Q: How can a nanobody grip a surface where greasy side chains lie among charges of both signs?

A: It has to cover the hydrophobic patches while giving nearby polar groups suitable partners. Here that surface is formed by helices and loops of the putative aminoacrylate peracid reductase RutC from Alphaproteobacteria. All structures and binding effects described here are computed, not measured.

Q: These are the sequences, each numbered sequentially along its chain.

Target: MENRAFYPEKMQMPLGLYAHGVEVPEDAKLTFVAGQVGMDFGGNVPDDFEGQARNAWNNCLAVLEHNRLRVSDVVHVKHFITDAANMELYNMIRAEFLGENRPTSTLLIVAGLADPHFLVEVEMIAASTRKA

Starting nanobody: QVQLVESGGGLVQAGGSLRLSCAASGFTVSRFIMYWYRQAPGKEREWVAAIMPYSSSTEYADSVKGRFTISRDNAKNTVYLQMNSLKPEDTAVYYCYVLMADDYWGQGTQVTVSA

Here is the predicted structure of the unmutated complex.
């Protein structure tokens, strides 16, 4: 049994790039991707939002890649951005990384992240029954 | 569609150098982490190097640090692996890789290092 996205008929379809729910198989192994900020391998953070958002997503994907997971294994994403003015650009970037995949999602505009230079943070949960 | 095409492999003596190329199409290499992997005969595929988008910061497997350099030419949409001080244990098929919504592998290029 694979992860199953579902949309209760009595609810409106999602307004964004997510599913209302995802049912995970009983025997799936869960992988938790710690919140990723826009930091590169050398510890540098770009000044611009696009650079930080792409780094944050790529860092999440690097954690997935380490365990031979794919974006289709992601069942939940939390997105934290510090400025609503970046919402449209953020949604374009997340669409590029998500493709047709629709995990459950929480997107928040937050007062700040752990460092004032951080403009975005992305956290994920993946579930898979495949052996590594 | 996304394609990765490696080239530049060959036979080289220990201590020599090679430069591998990965020509990408269907996406922009500067927007994703780009990876080099390799697979020696009878072994599992192993990570070799990675390059971040934007800042172009890099990381390497311990076995190749100081000898290999990953780089990117955004105008050519191409990623490189400069391999110096080659050793027989570097003999493998080398693959370019990207994880996006789906994952993509190149066909690989053979590198053979003779003693």
């Amino acid at each position: 049994m694979e992860n199953r996205a579902f949309y209760p008929e009595k609810m409106q379809m999602p307004l964004g790039l997510y599913a209302h729910g995802v049912e995970v198989p009983e025997d799936a192994k869960l992988t938790f991707v710690a919140g990723q900020v826009g930091m590169d391998f050398g510890g540098n953070v770009p000044d611009d939002f696009e650079g930080q958002a792409r780094n944050a997503w790529n860092n999440c994907l690097a954690v997935l890649e380490h365990n031979r997971l794919r974006v289709s294994d992601v069942v939940h994403v939390k997105h934290f951005i510090t400025d609503a003015a970046n919402m449209e650009l953020y949604n374009m970037i997340r669409a590029e990384f998500l493709g047709e995949n629709r995990p459950t999602s929480t997107l928040l505009i937050v007062a700040g992240l752990a460092d004032p230079h951080f403009l975005v943070e992305v956290e994920m949960i993946a579930a898979s029954t495949r052996k590594a | 569609q996304v394609q990765l095409v490696e080239s530049g492999g060959g036979l080289v003596q220990a201590g020599g150098s090679l430069r591998l190329s990965c020509a990408a199409s269907g996406f922009t290499v500067s927007r994703f982490i780009m990876y080099w992997y390799r697979q020696a005969p009878g072994k599992e595929r192993e990570w070799v190097a990675a390059i971040m988008p934007y800042s172009s910061s890099t990381e390497y497997a311990d076995s190749v640090k100081g000898r290999f350099t990953i780089s990117r030419d955004n105008a050519k949409n191409t990623v490189y692996l400069q391999m110096n001080s080659l050793k027989p244990e570097d003999t493998a098929v080398y693959y370019c890789y990207v994880l996006m919504a789906d994952d993509y592998w190149g066909q690989g290029t053979q590198v053979t290092v003779s003693a």

Each trial alters the baseline, the best binder so far. In CDR3, the binder's A101 only grazes the target around V71 and F97. Is the target predicted to be bound less tightly after A101N?

A: Yes, far less tightly, and no reliable binding arrangement emerges. Such faint original contacts do not explain so large a loss.

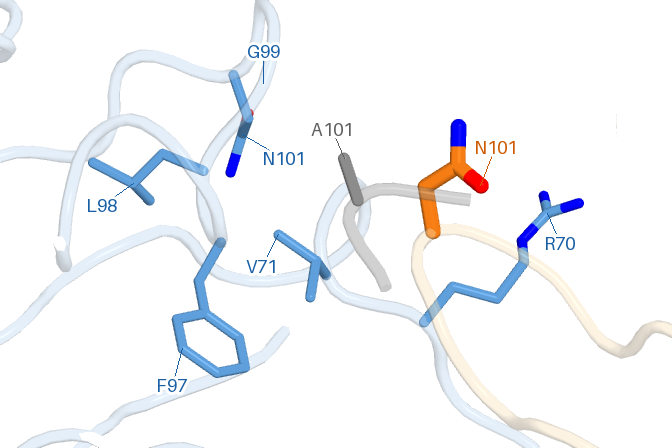
A101N near the target's V71, F97, G99 and N101, with the old side chain gray, the new one orange and target residues blue. The close-ups each come from a single predicted structure, whose polar contacts are dashed; the discussion ignores those that don't recur across predictions.

Q: In CDR1, F32 rests on the target's E96 and F97, while I33 lies against F41 and N58, with a backbone hydrogen bond to N58. CDR3's L99 meets L61 and E65. How do F32Y, I33Y and L99H change predicted affinity?

A: They probably lower it sharply, leaving the complex poorly defined. Added bulk and polarity may disrupt close packing, but no single substitution can be blamed.

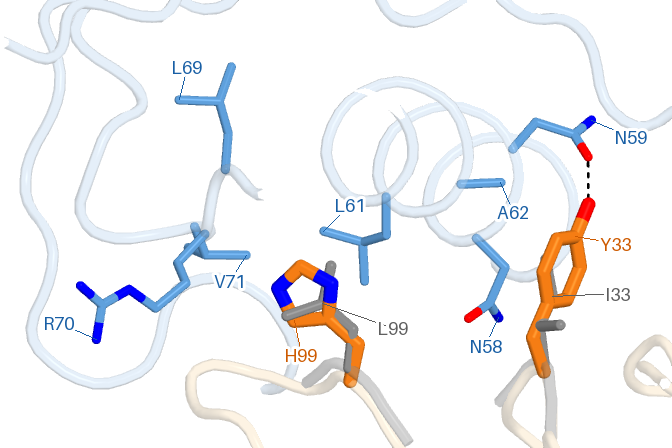
I33Y and L99H near the target's N58, L61 and A62.

Q: CDR1's R31 forms a salt bridge with the target's E96 and a backbone hydrogen bond to N58, but lies against positively charged R54. CDR2's S56 has no lasting contact, and CDR3's M100 brushes L61, V71 and F97. How would binding shift with R31H, S56D and M100I?

A: It would probably strengthen, and this becomes the baseline. H31 hydrogen-bonds to both R54 and E96 and keeps the backbone bond. D56 stays free, and I100 touches only lightly. Histidine, usually neutral, plausibly relieves the charge repulsion, though its effect is not isolated.

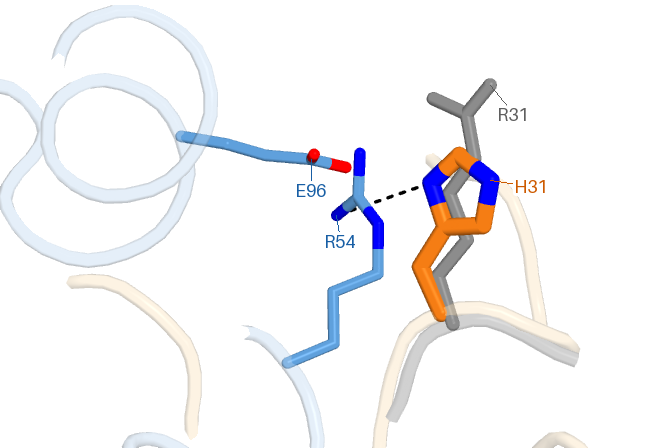
R31H with the target's R54 and E96.

Q: CDR3's D103 lies against the target's R70 in a salt bridge. Is D103E predicted to harm or help the complex?

A: Neither; it is roughly neutral, and the baseline stays. E103 keeps the salt bridge, suggesting that either acid can reach the flexible arginine.

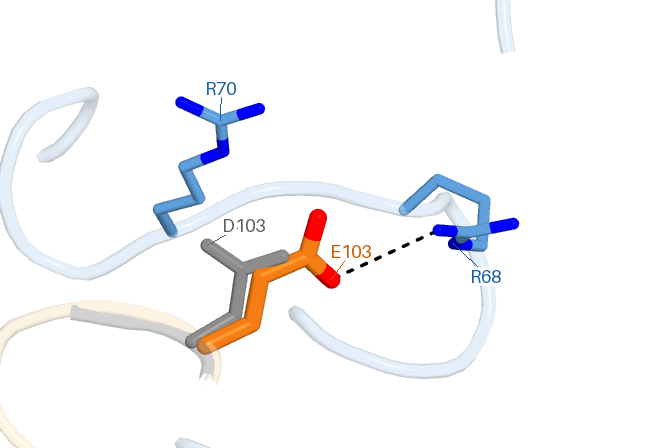
D103E with the target's R68 and R70.

Q: In CDR2, Y54 covers the target's G51 and R54 and hydrogen-bonds to R54, while E59 lies against F41. Is binding expected to be less tight after Y54V and E59I?

A: Yes, much less. V54 merely grazes G51. I59 still meets F41, but the binder's S57 loses its hydrogen bond to that residue's backbone. Glycine leaves room on a helix for a broad ring, so losing the tyrosine is the likelier cause.

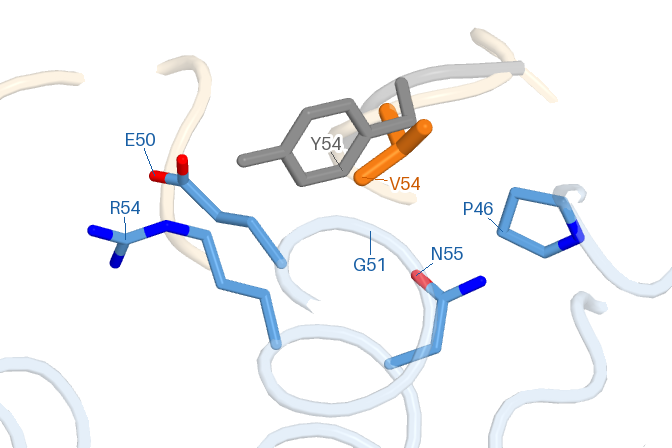
Y54V near the target's E50, G51 and R54.

Q: I33 contacts the target's F41 and N58, CDR2's S57 hydrogen-bonds to the F41 backbone, and CDR3's D102 skims R70. What do I33S, S57Y and D102E do to affinity?

A: They probably lower it greatly, and the binder finds no convincing placement. Serine offers F41 little hydrophobic cover, and tyrosine may crowd the target's loop; either could be responsible.

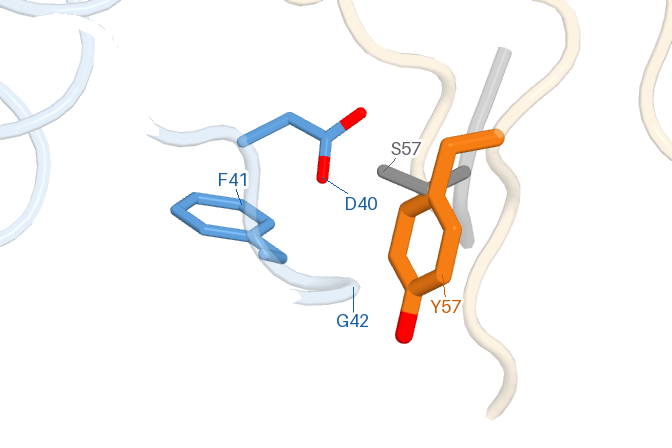
S57Y beside the target's D40, F41 and G42.

Q: F32 rests on the target's E96 and F97, and CDR2's T58 brushes F41. In this baseline, A101 shares a backbone-to-backbone hydrogen bond with F97. How would binding shift with F32Y, T58F and A101I?

A: It would likely weaken. Y32 adds a hydrogen bond to E96, and F58 still only brushes F41. I101 leans on G99 but loses the backbone bond, while H31 loses its bond to R54. Those losses may outweigh the gain.

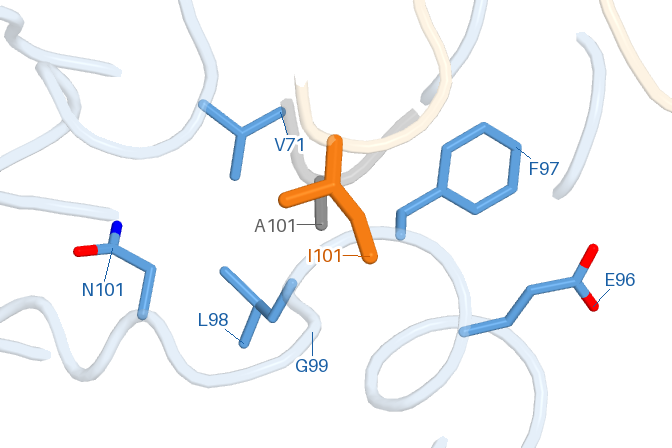
A101I near the target's F97, G99 and N101.

Q: With I33 against the target's F41 and N58, and L99 against L61 and E65, are I33P and L99R predicted to be harmful or helpful?

A: Very harmful, with no dependable model of the complex. Proline lacks a backbone NH and constrains the chain, which could disturb the bond to N58. Arginine might pair with E65, but would also bring charge against hydrophobic L61.

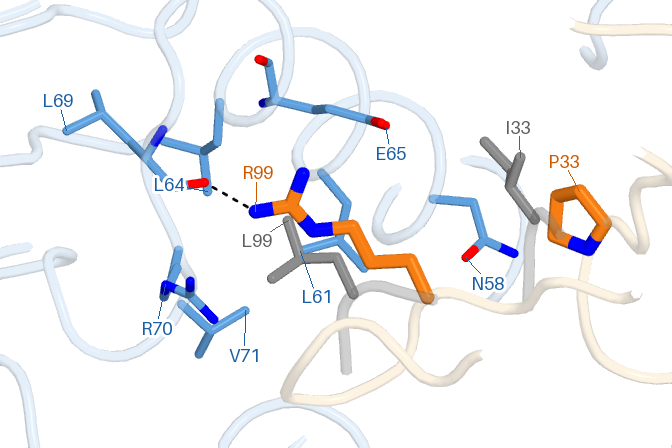
L99R and I33P near the target's N58, L61 and E65.

Q: CDR2's P53 sits against the target's N58. Will the target be held less tightly after P53G?

A: No, it is predicted to be held more tightly, and G53 joins the baseline. Glycine hardly touches N55 and N58, but its neighbors adjust: Y54 gains packing and a hydrogen bond with D48, and S55 switches its hydrogen bond from D40 to N55. Removing the rigid proline probably lets the loop settle better.

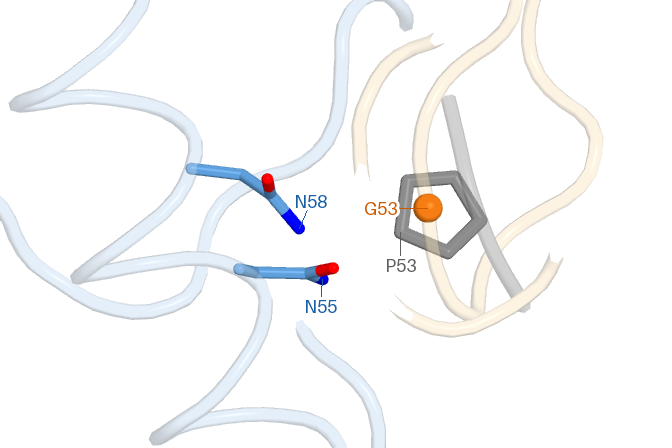
P53G with the target's N55 and N58.

Q: Now G53 skims the target's N55 and N58, Y54 bonds to D48 and covers E50, G51 and R54, and D103 pairs with R70. How do G53L, Y54L and D103L change affinity?

A: They probably lower it steeply, and no trustworthy arrangement is found. The leucines remove glycine's freedom, tyrosine's ring and hydroxyl, and a charge partner all at once, so the causes cannot be separated.

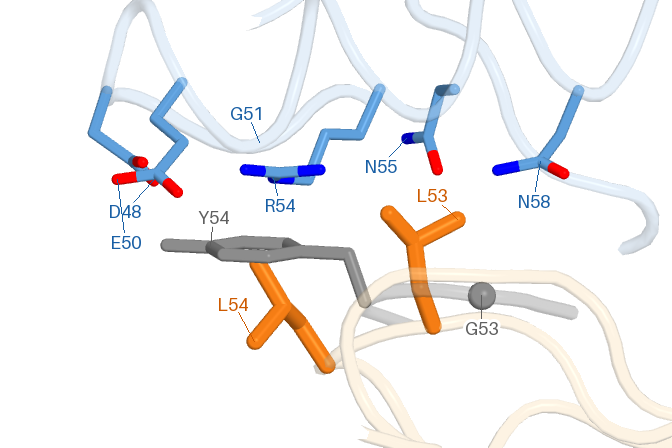
Y54L and G53L near the target's D48, G51, R54 and N58.

Q: I33 meets the target's F41 and N58, CDR2's M52 lies on D40, F41 and N55, and A101's backbone bonds to the target's N101. How would binding shift with I33L, M52L and A101H?

A: It would probably not shift, so none is kept. Both leucines preserve the old contacts, with L33 also reaching A62 and L52 reaching N58. H101 keeps its backbone bond, adds one to F97 and rests on G99. Similar hydrophobic side chains seem acceptable at 33 and 52, although gains and losses could be cancelling.

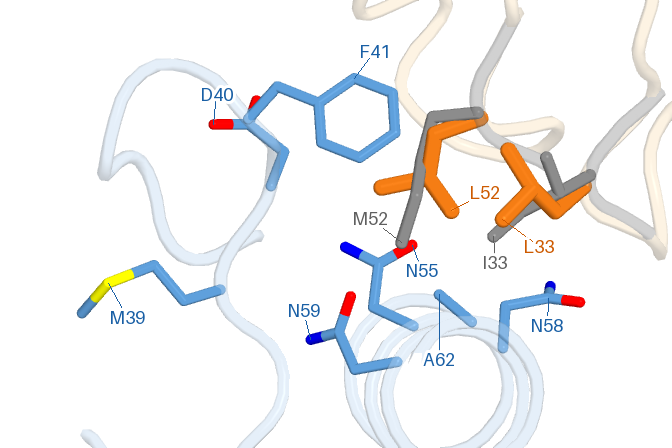
M52L and I33L near the target's D40, F41, N55, N58 and A62.

Q: D103 still forms its salt bridge with the target's R70. Is D103Y expected to harm or help?

A: To harm. Y103 lies against R70 and hydrogen-bonds to it, and A101 gains a backbone bond with V71, but the salt bridge is gone. Since glutamate is tolerated here, the negative charge appears to be what matters.

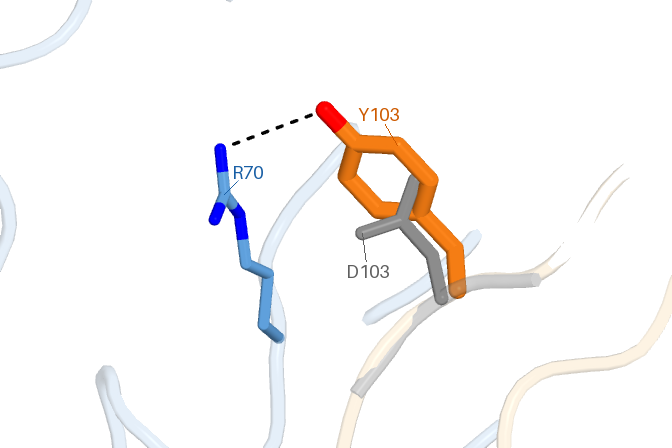
D103Y with the target's R70.

Q: I100 lightly touches the target's L61, V71, E96 and F97, and A101's backbone bonds to the target's N101. Is binding predicted to be less tight after I100F and A101E?

A: No, tighter, and both enter the baseline. F100 settles against F97. E101 keeps its backbone bond, adds one to F97 and rests on G99. Elsewhere, S55 returns from N55 to D40, and D102 loses a salt bridge with R70. H101 makes the same contacts as E101 with no net gain in its trial, so aromatic packing by F100 is a plausible but unproven explanation.

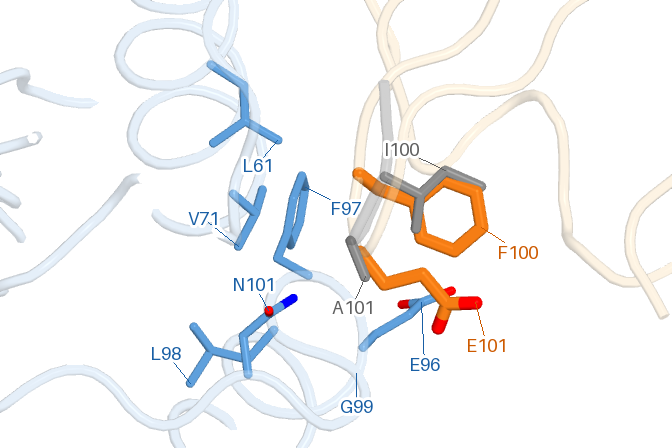
A101E and I100F near the target's F97, G99 and N101.

Q: M52 spans the target's D40, F41 and N55, while T58 grazes F41. How do M52V and T58L change affinity?

A: They probably lower it greatly. V52 reaches only F41, and L58 makes no lasting contact. The binder's A50 loses F41, Y54 loses packing on D48, and S57 trades packing on D40 for a hydrogen bond. Valine may be too short to fill a space that methionine and leucine both span.

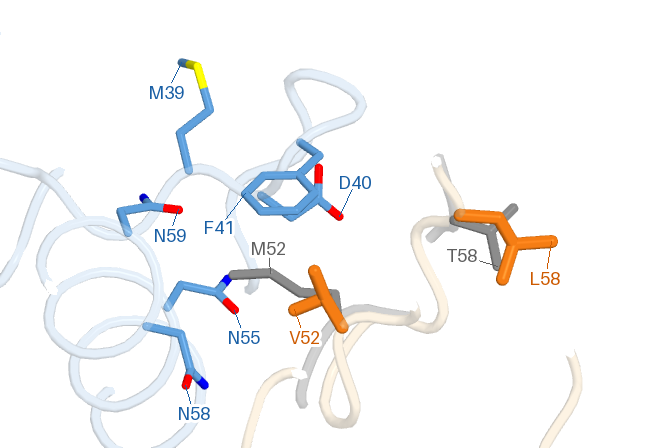
M52V and T58L near the target's D40, F41 and N55.

Q: Y54 now covers the target's P46, D48, E50, G51 and R54, bonding to D48. E59 touches F41, and L99 meets L61 and E65. How would binding shift with Y54W, E59L and L99F?

A: It would likely weaken severely, with no well-defined complex. Larger rings may not fit, and tryptophan lacks the hydroxyl, but the individual effects are unknown.

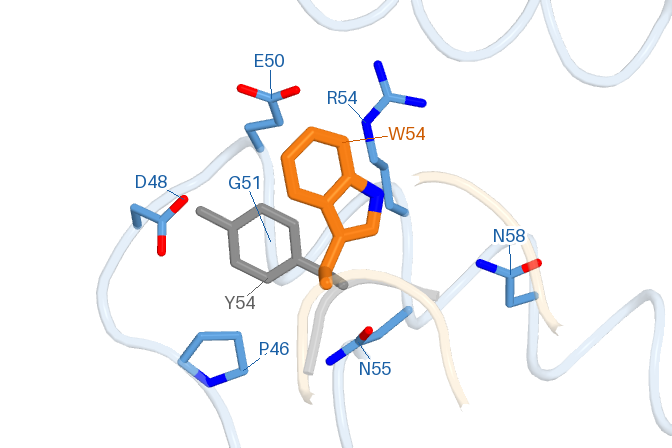
Y54W laid onto the earlier design's pose, near the target's P46, D48, G51 and R54.

Q: H31 hydrogen-bonds to the target's R54 and E96, and CDR1's Y35 rests on E65. Are H31F and Y35L predicted to be harmful or helpful?

A: Harmful. F31 keeps its packing on R54 and backbone bond to N58, but its ring cannot form histidine's hydrogen bonds. L35 scarcely reaches E65, Y54 loses P46, and S55 loses its bond to D40. Both substitutions seem to remove useful polar chemistry or reach.

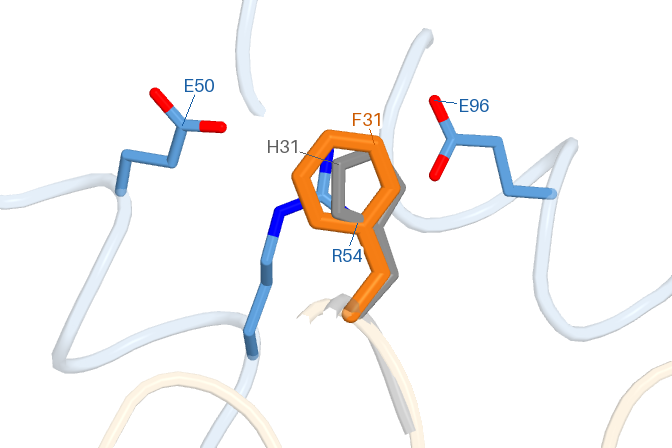
H31F near the target's E50, R54 and E96.

Q: Which design is best overall?

A: The baseline carrying R31H, P53G, S56D, M100F and A101E. It is predicted to bind far better than the start, with a confidently modelled interface.

Final nanobody: QVQLVESGGGLVQAGGSLRLSCAASGFTVSHFIMYWYRQAPGKEREWVAAIMGYSDSTEYADSVKGRFTISRDNAKNTVYLQMNSLKPEDTAVYYCYVLFEDDYWGQGTQVTVSA

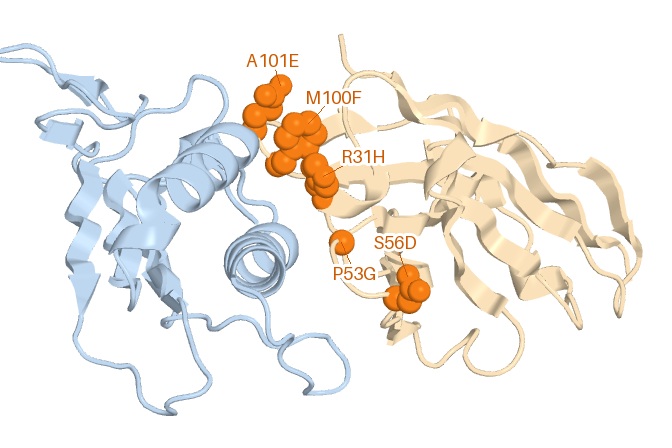
The final complex, with the target pale blue, the binder pale orange and side chains that differ from the start as orange spheres.

Q: What does this target want from a binder?

A: The predictions favor hydrophobic side chains with enough reach at binder positions 33 and 52 over the target's F41, leucine at 99 against L61, and phenylalanines at 32 and 100 on F97. Around these, they favor histidine at 31 between R54 and E96, tyrosine at 54 over G51, flexible glycine at 53, and an acid at 103 for R70. The binder's S55 and S57 hold the D40–F41 loop, Y35 and Y37 meet E65, and E44 pairs with R68. Position 101 bonds through its backbone, yet its side chain still matters.

They argue against asparagine at 101 and losing the charge at 103. Shortening 52, replacing Y54 or L99, and departing from isoleucine or leucine at 33 also look risky, though those warnings come from combined substitutions.